Interviewer: The surface this antibody Fv covers is mostly loop, with some adjoining strand, on the ribonuclease P protein component of Candidatus Levybacteria. Numbering runs sequentially along each chain.

The target, possibly a single domain, is: MFKKGLRLPKSTKFTKENQISSSFFLIKIAENGTDFNRFGVIVSKKIDKRATVRNRIKRQIRHCVEENKNDLPIGRDILILVRNDIKNKETKEICKSIAEIFRKIK

The starting design is: VH: EVQLVESGGGLVKPGGSLRLSCAASGFTFSKEFMNWVRQAPGKGLEWVGRILSKSFGAPTDYAAPVKGRFTISRDDSKNTLYLQMNSLKSEDTAVYYCTTGPRTSRRRKLTSYWGQGTLVTVSS VL: QSVLTQPPSVSGAPGQRVTISCTGSSSNIGATDYVYWYQQLPGTAPKLIIYGDNIRASGVPDRFSASKSGPSASLAITGLQAEDEADYYCQSHVDPDSPRVVFGTGTKVTVL

Predicted starting complex, target first:
């Protein structure tokens, strides 16, 4: 789990204009009015029915976010939606994708 | 080079009004959150309020002591931030700074831009 | 009223190490990685110097460092120099969901 203050609030609203898509992810971005970034990760049952697999994917993504979060502009709410191509990918590959997307966030 | 220049400060009686301006140059003003921060003489820093970028509708937020009395606005065509201060009180006496607040670049270069401030004195 | 408490002053001789504490709560400092530190030289605007995991602003020497533990943060200055004499402020938020920025009470560093 992310630290309590870094968790994406349920109230955050996103628009289609502020998102980035890749083979592994759909990432939604909003300005949040604070001096820090907040994160959410969703792995749907469409990716895998087994909760143990979904939770492993979530842990991989959280690790990659923690490694790359300081490359982001400050004051962003970031929702990470996982796409099917992520299955059976190594953490190194997932982190490379996260790093590439984070460089695009303005 | 980045510049933020505040103006419009001065002496005003309690209950009066004053409008501060902050002229910005050297960066893309329209994409930045902008803040007002004040400092009473000999005292610490106090956040006054923030306005987000226009792409998010330029919403504003205020510290409790000024909410309802102060209004932050921006004019991106003039690269200018404003603070309208109404119903002024002696405790509003301070140097007022405009600032971007903390920014982190994509290469982890931390910065913030601050003006030199403008003095507002509220006294009878 | 500030919710981030700093000592009013600290002092050290040239070359020594000083530390400045910033004490908040589980809802502000304890809930986030983001604590910012500012230096304010006499008669000037504040300057952001460091945050979080020793991420320094451009031009800030590595003798400035920062750490965080639970509801508290600390700024350390080693190799203290005359130009370090200034007021120092920490900054966080009231709580994670609040846009309200809060500054610490401020610490005057005196070089003896």

Designer: All structures and binding outcomes here come from a model, and none is measured. Residues marked heavy or light are the binder's; the rest are the target's.

Interviewer: Heavy L52, in CDR-H2, rests against G33. What happens to binding with L52Y?

Designer: It is predicted to weaken. Tyrosine still meets only G33, so its bulk apparently buys nothing.

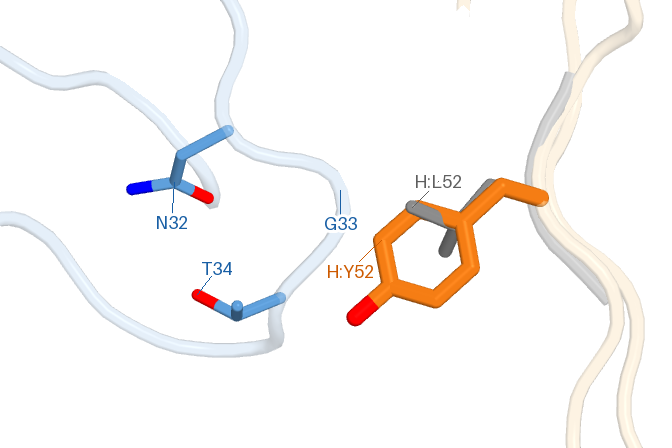
Heavy L52Y near target N32, G33 and T34, with the old side chain gray, the new one orange and the target blue. Only one of the repeated predictions is pictured each time, with dashes for its possible hydrogen bonds; the text counts only contacts that most of the models share.

Interviewer: Heavy K31, in CDR-H1, grazes E31. How would you describe the impact of K31R?

Designer: Negligible, the model suggests. Arginine keeps the charge and finds no lasting contact, so we keep lysine.

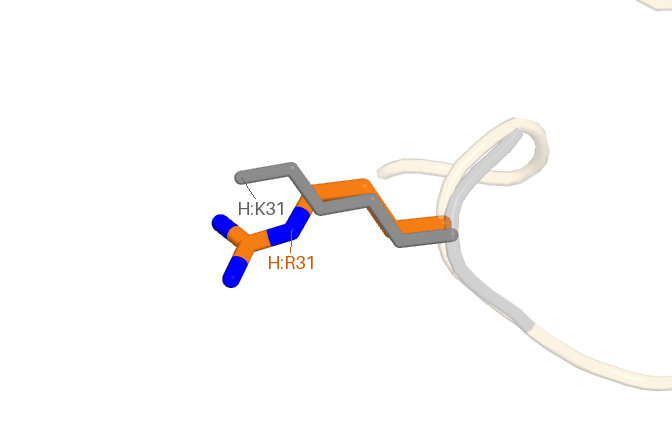
Heavy K31R, with no target residue near enough to draw.

Interviewer: Heavy P102, in CDR-H3, lies against D35. Where does P102Y stand?

Designer: Ahead in predicted binding, and it becomes the working design. Tyrosine makes no steady contact here, but the pose shifts: heavy L52 reaches E31, and heavy S53 and S55 gain backbone hydrogen bonds with E31 and N18. Light D33 leaves like-charged E66, though it loses its K69 salt bridge. The benefit may be indirect, through reseating the binder.

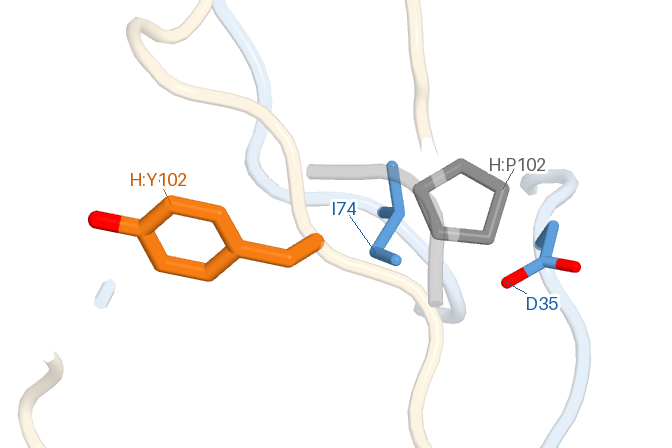
Heavy P102Y with target D35 and I74.

Interviewer: Heavy F56, in CDR-H2, covers N18, I29, A30, E31 and R76; light P96, in CDR-L3, brushes P9 and R38. Is binding better or worse after heavy F56D with light P96F?

Designer: Worse, by prediction. The new phenylalanine reaches G5 and F36, with a backbone hydrogen bond to R38, but aspartate disengages and heavy S53 loses E31 as the pose moves. Uncovering that patch may outweigh the gains, though the substitutions aren't separated.

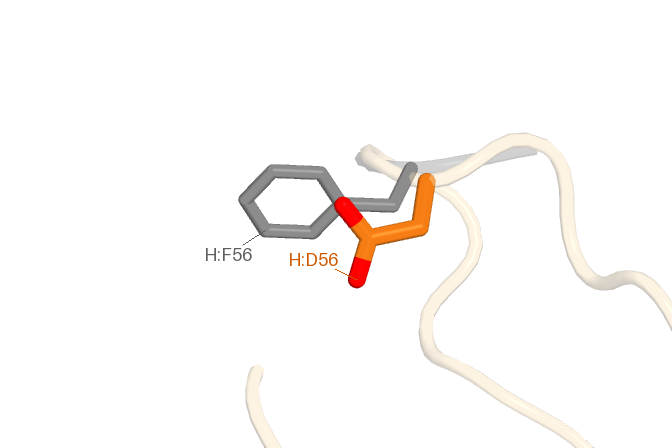
Heavy F56D, with no target residue within drawing range.

Interviewer: Heavy F33, in CDR-H1, touches G33 and T34, and heavy S55 has its N18 bond. Up, down or flat for F33L with S55A?

Designer: Sharply down, as computed. The pose shifts, leucine keeps only G33, and alanine just skims N18. Either loss could be responsible.

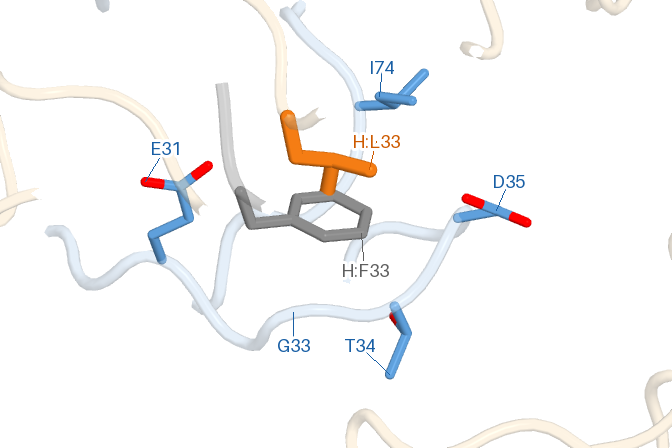
Heavy F33L with target E31, G33, T34, D35 and I74.

Interviewer: Heavy L52 now leans on E31. With L52Q, does the binder hold on any differently?

Designer: Yes, its predicted hold is far weaker. It takes a different pose, with glutamine only grazing N32 and G33. A flexible polar side chain may support this loop less well than leucine.

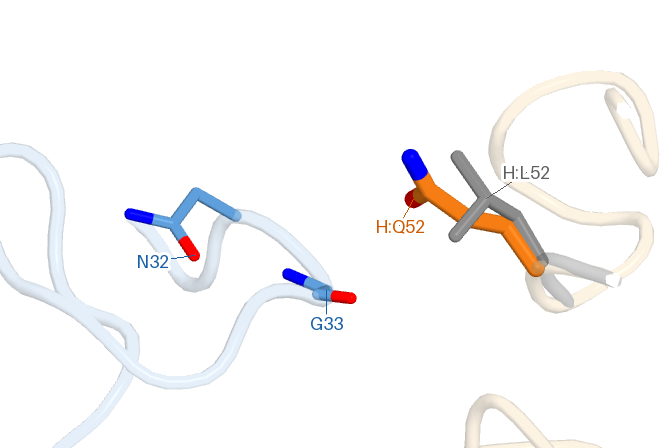
Heavy L52Q near target N32 and G33.

Interviewer: What happens if heavy F56, on its patch around I29, becomes arginine, F56R?

Designer: Predicted binding falls steeply. Arginine touches N32 and hydrogen-bonds to the E31 backbone, but the pose shifts and heavy S53 loses its bonds. New contacts from heavy R108 apparently cannot replace a flat ring lying across the strand.

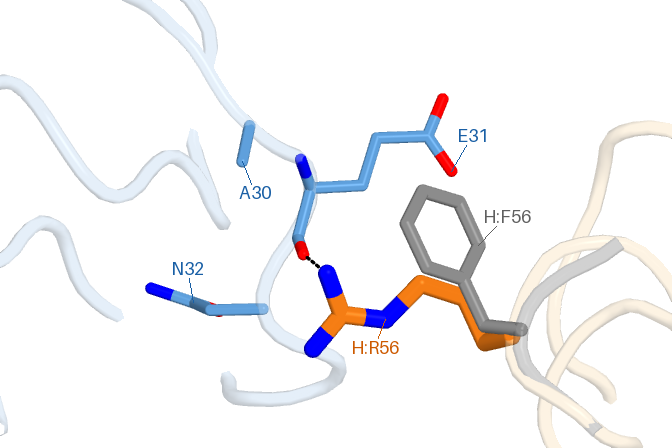
Heavy F56R near target A30, E31 and N32.

Interviewer: Heavy S53 hydrogen-bonds to E31 through both backbone and side chain. What is the impact of S53R?

Designer: Strongly negative, the model says. Arginine forms a salt bridge with E31 but also approaches positive R76, and in the shifted pose light Y34 loses L6. Repulsion and bulk probably cost more than the bridge earns.

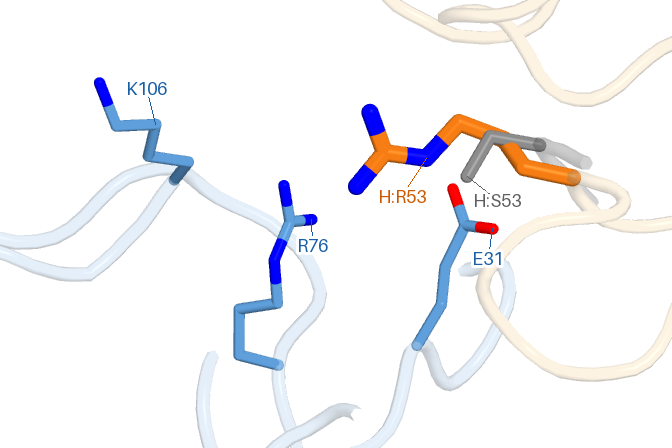
Heavy S53R with target E31, R76 and K106.

Interviewer: Heavy R103, in CDR-H3, brushes D35 and I74; light H93, in CDR-L3, sits against T34 and F36. Where does heavy R103K with light H93Y stand?

Designer: Ahead of the working design in the prediction, so both carry forward. Lysine has no stable contact, tyrosine keeps T34 and F36, and light D97 gains P9. A larger ring may fit better against F36, but neither substitution can be credited alone.

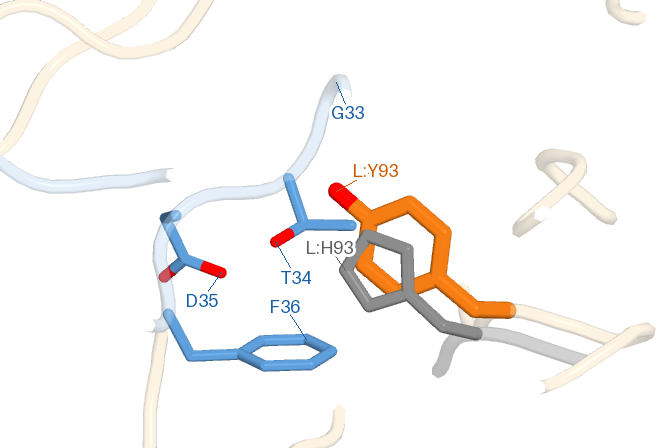
Light H93Y with target G33, T34, D35 and F36.

Interviewer: Heavy F33 now spans E31, G33 and T34. Better or worse after F33L alone?

Designer: Worse, according to the model. Leucine loses T34, and although the light chain gains contacts with K3 and S11, the ring's reach seems to matter more.

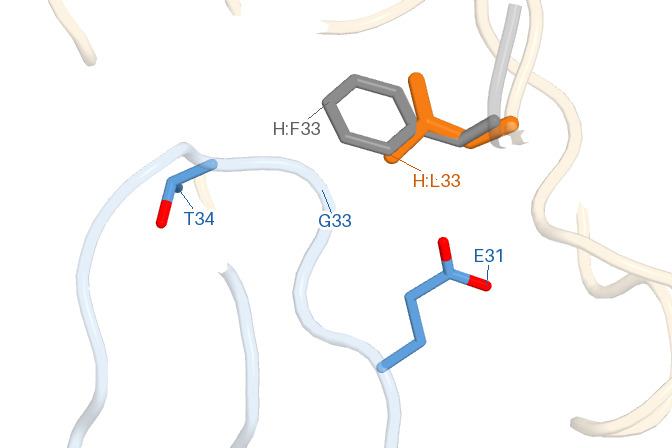
Heavy F33L with target E31, G33 and T34.

Interviewer: Heavy Y102 now touches T34 and D35, and light Y93 touches T34 and F36. Up, down or flat for heavy Y102P with light Y93R?

Designer: Far down in predicted binding. Both positions lose T34, the pose shifts, and heavy F33 loses E31. Aromatic cover of this loop looks valuable, though the cost can't be divided between them.

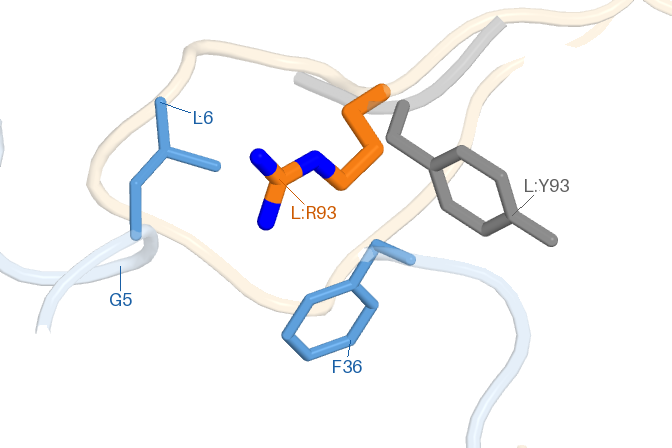
Light Y93R near target G5, L6 and F36.

Interviewer: Does the hold change if heavy F33, over E31, G33 and T34, is swapped through F33R?

Designer: Yes, the modelled hold is much weaker. Arginine keeps G33, reaches I74 and forms a salt bridge with D35, but gives up E31 and T34. This spot appears to need a broad nonpolar face more than a complementary charge.

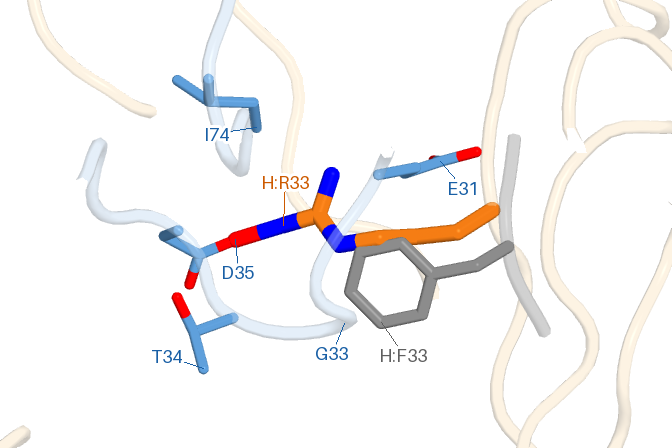
Heavy F33R with target E31, G33, T34, D35 and I74.

Interviewer: Heavy L52 still contacts E31. What happens with L52Q in this working design?

Designer: Predicted binding drops heavily again. Glutamine moves to G33, while heavy F33 loses E31, heavy S55 loses N18 and heavy F56 loses R76. Leucine probably helps seat its neighbors.

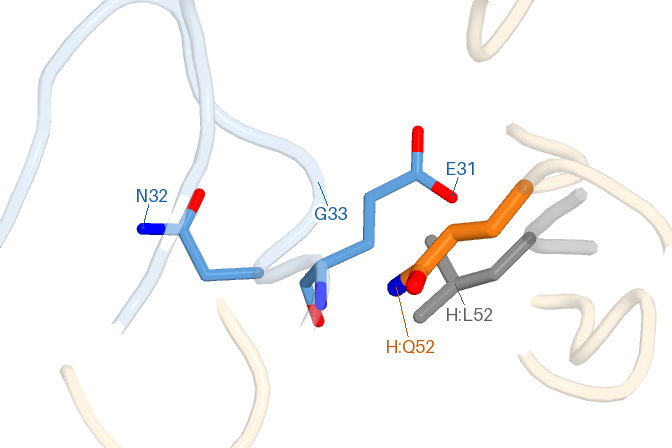
Heavy L52Q with target E31, N32 and G33.

Interviewer: And the impact of heavy F56D alone, replacing the ring that stretches from N18 to R76?

Designer: Very negative, as modelled. Aspartate hydrogen-bonds to the E31 backbone but sits near that residue's negative charge and abandons the rest of the patch. Lost cover and repulsion are the likely causes.

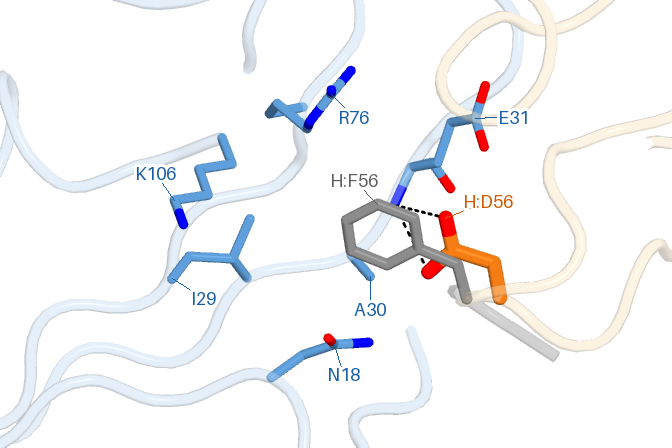
Heavy F56D with target N18, I29, A30, E31, R76 and K106.

Interviewer: Heavy G101, in CDR-H3, has no regular contact, while heavy L52 has E31. Where does L52Q with G101Y stand?

Designer: Behind in the prediction, though less so than L52Q alone. Tyrosine meets D35, glutamine touches E31, N32 and G33, and heavy F33 again loses E31. The added ring may partly compensate, but we don't know its effect with leucine retained.

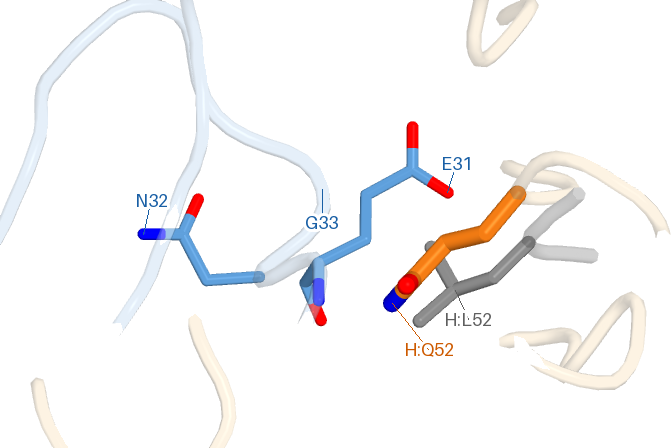
Heavy L52Q, from the paired variant, with target E31, N32 and G33.

Interviewer: Heavy F33 and light Y93 both touch T34, along with E31 and G33 for one and F36 for the other. Better or worse after heavy F33R with light Y93N?

Designer: Much worse, by the model's account. Arginine bridges to E31 and D35 but nears R76, and asparagine keeps only F36. The pose shifts, and the backbone bonds from heavy S53 and S55 disappear. F33R alone is predicted to be very costly, so asparagine's share is unclear.

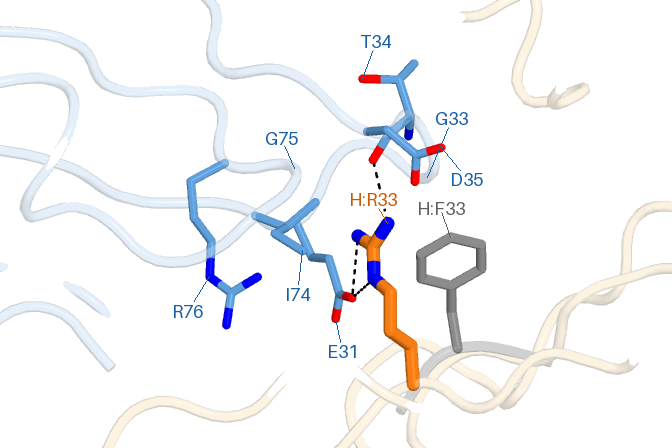
Heavy F33R with target E31, G33, T34, D35, I74, G75 and R76.

Interviewer: Which design comes out best overall?

Designer: The one carrying heavy P102Y, heavy R103K and light H93Y. It is predicted to bind far better than the start, with a confidently modelled interface.

Its sequence is: VH: EVQLVESGGGLVKPGGSLRLSCAASGFTFSKEFMNWVRQAPGKGLEWVGRILSKSFGAPTDYAAPVKGRFTISRDDSKNTLYLQMNSLKSEDTAVYYCTTGYKTSRRRKLTSYWGQGTLVTVSS VL: QSVLTQPPSVSGAPGQRVTISCTGSSSNIGATDYVYWYQQLPGTAPKLIIYGDNIRASGVPDRFSASKSGPSASLAITGLQAEDEADYYCQSYVDPDSPRVVFGTGTKVTVL

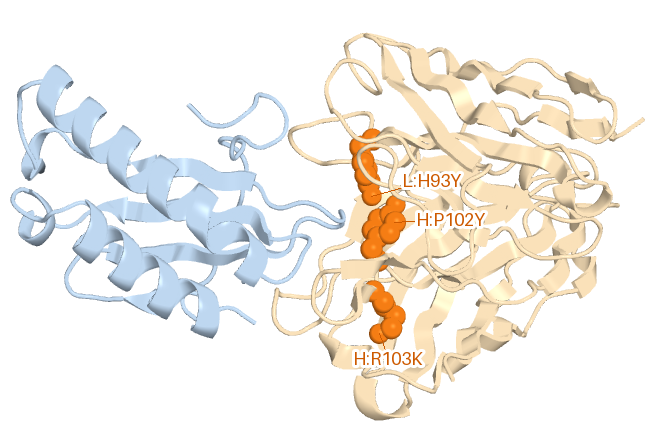
The final complex, target pale blue and binder pale orange, with side chains that differ from the start as orange spheres.

Interviewer: So what does this target want from a binder?

Designer: The predictions favor aromatic rings along its E31 to F36 stretch: phenylalanine at heavy 33, tyrosine at heavy 102 and, less certainly, tyrosine at light 93. They favor phenylalanine at heavy 56 across the strand around I29, leucine at heavy 52, and a small hydrogen-bonding serine at heavy 53 beside E31. Heavy S55 bonding to N18, light Y36 bonding to D35, light Y34 against L6 and F36, and light D33 pairing with K3 complete the modelled grip, though none is varied alone.

What they disfavor is trading those heavy-chain rings or leucine for charged or polar side chains. E31 and D35 look like inviting partners for arginine, yet every variant in which a new arginine forms a salt bridge with them is predicted to bind far worse.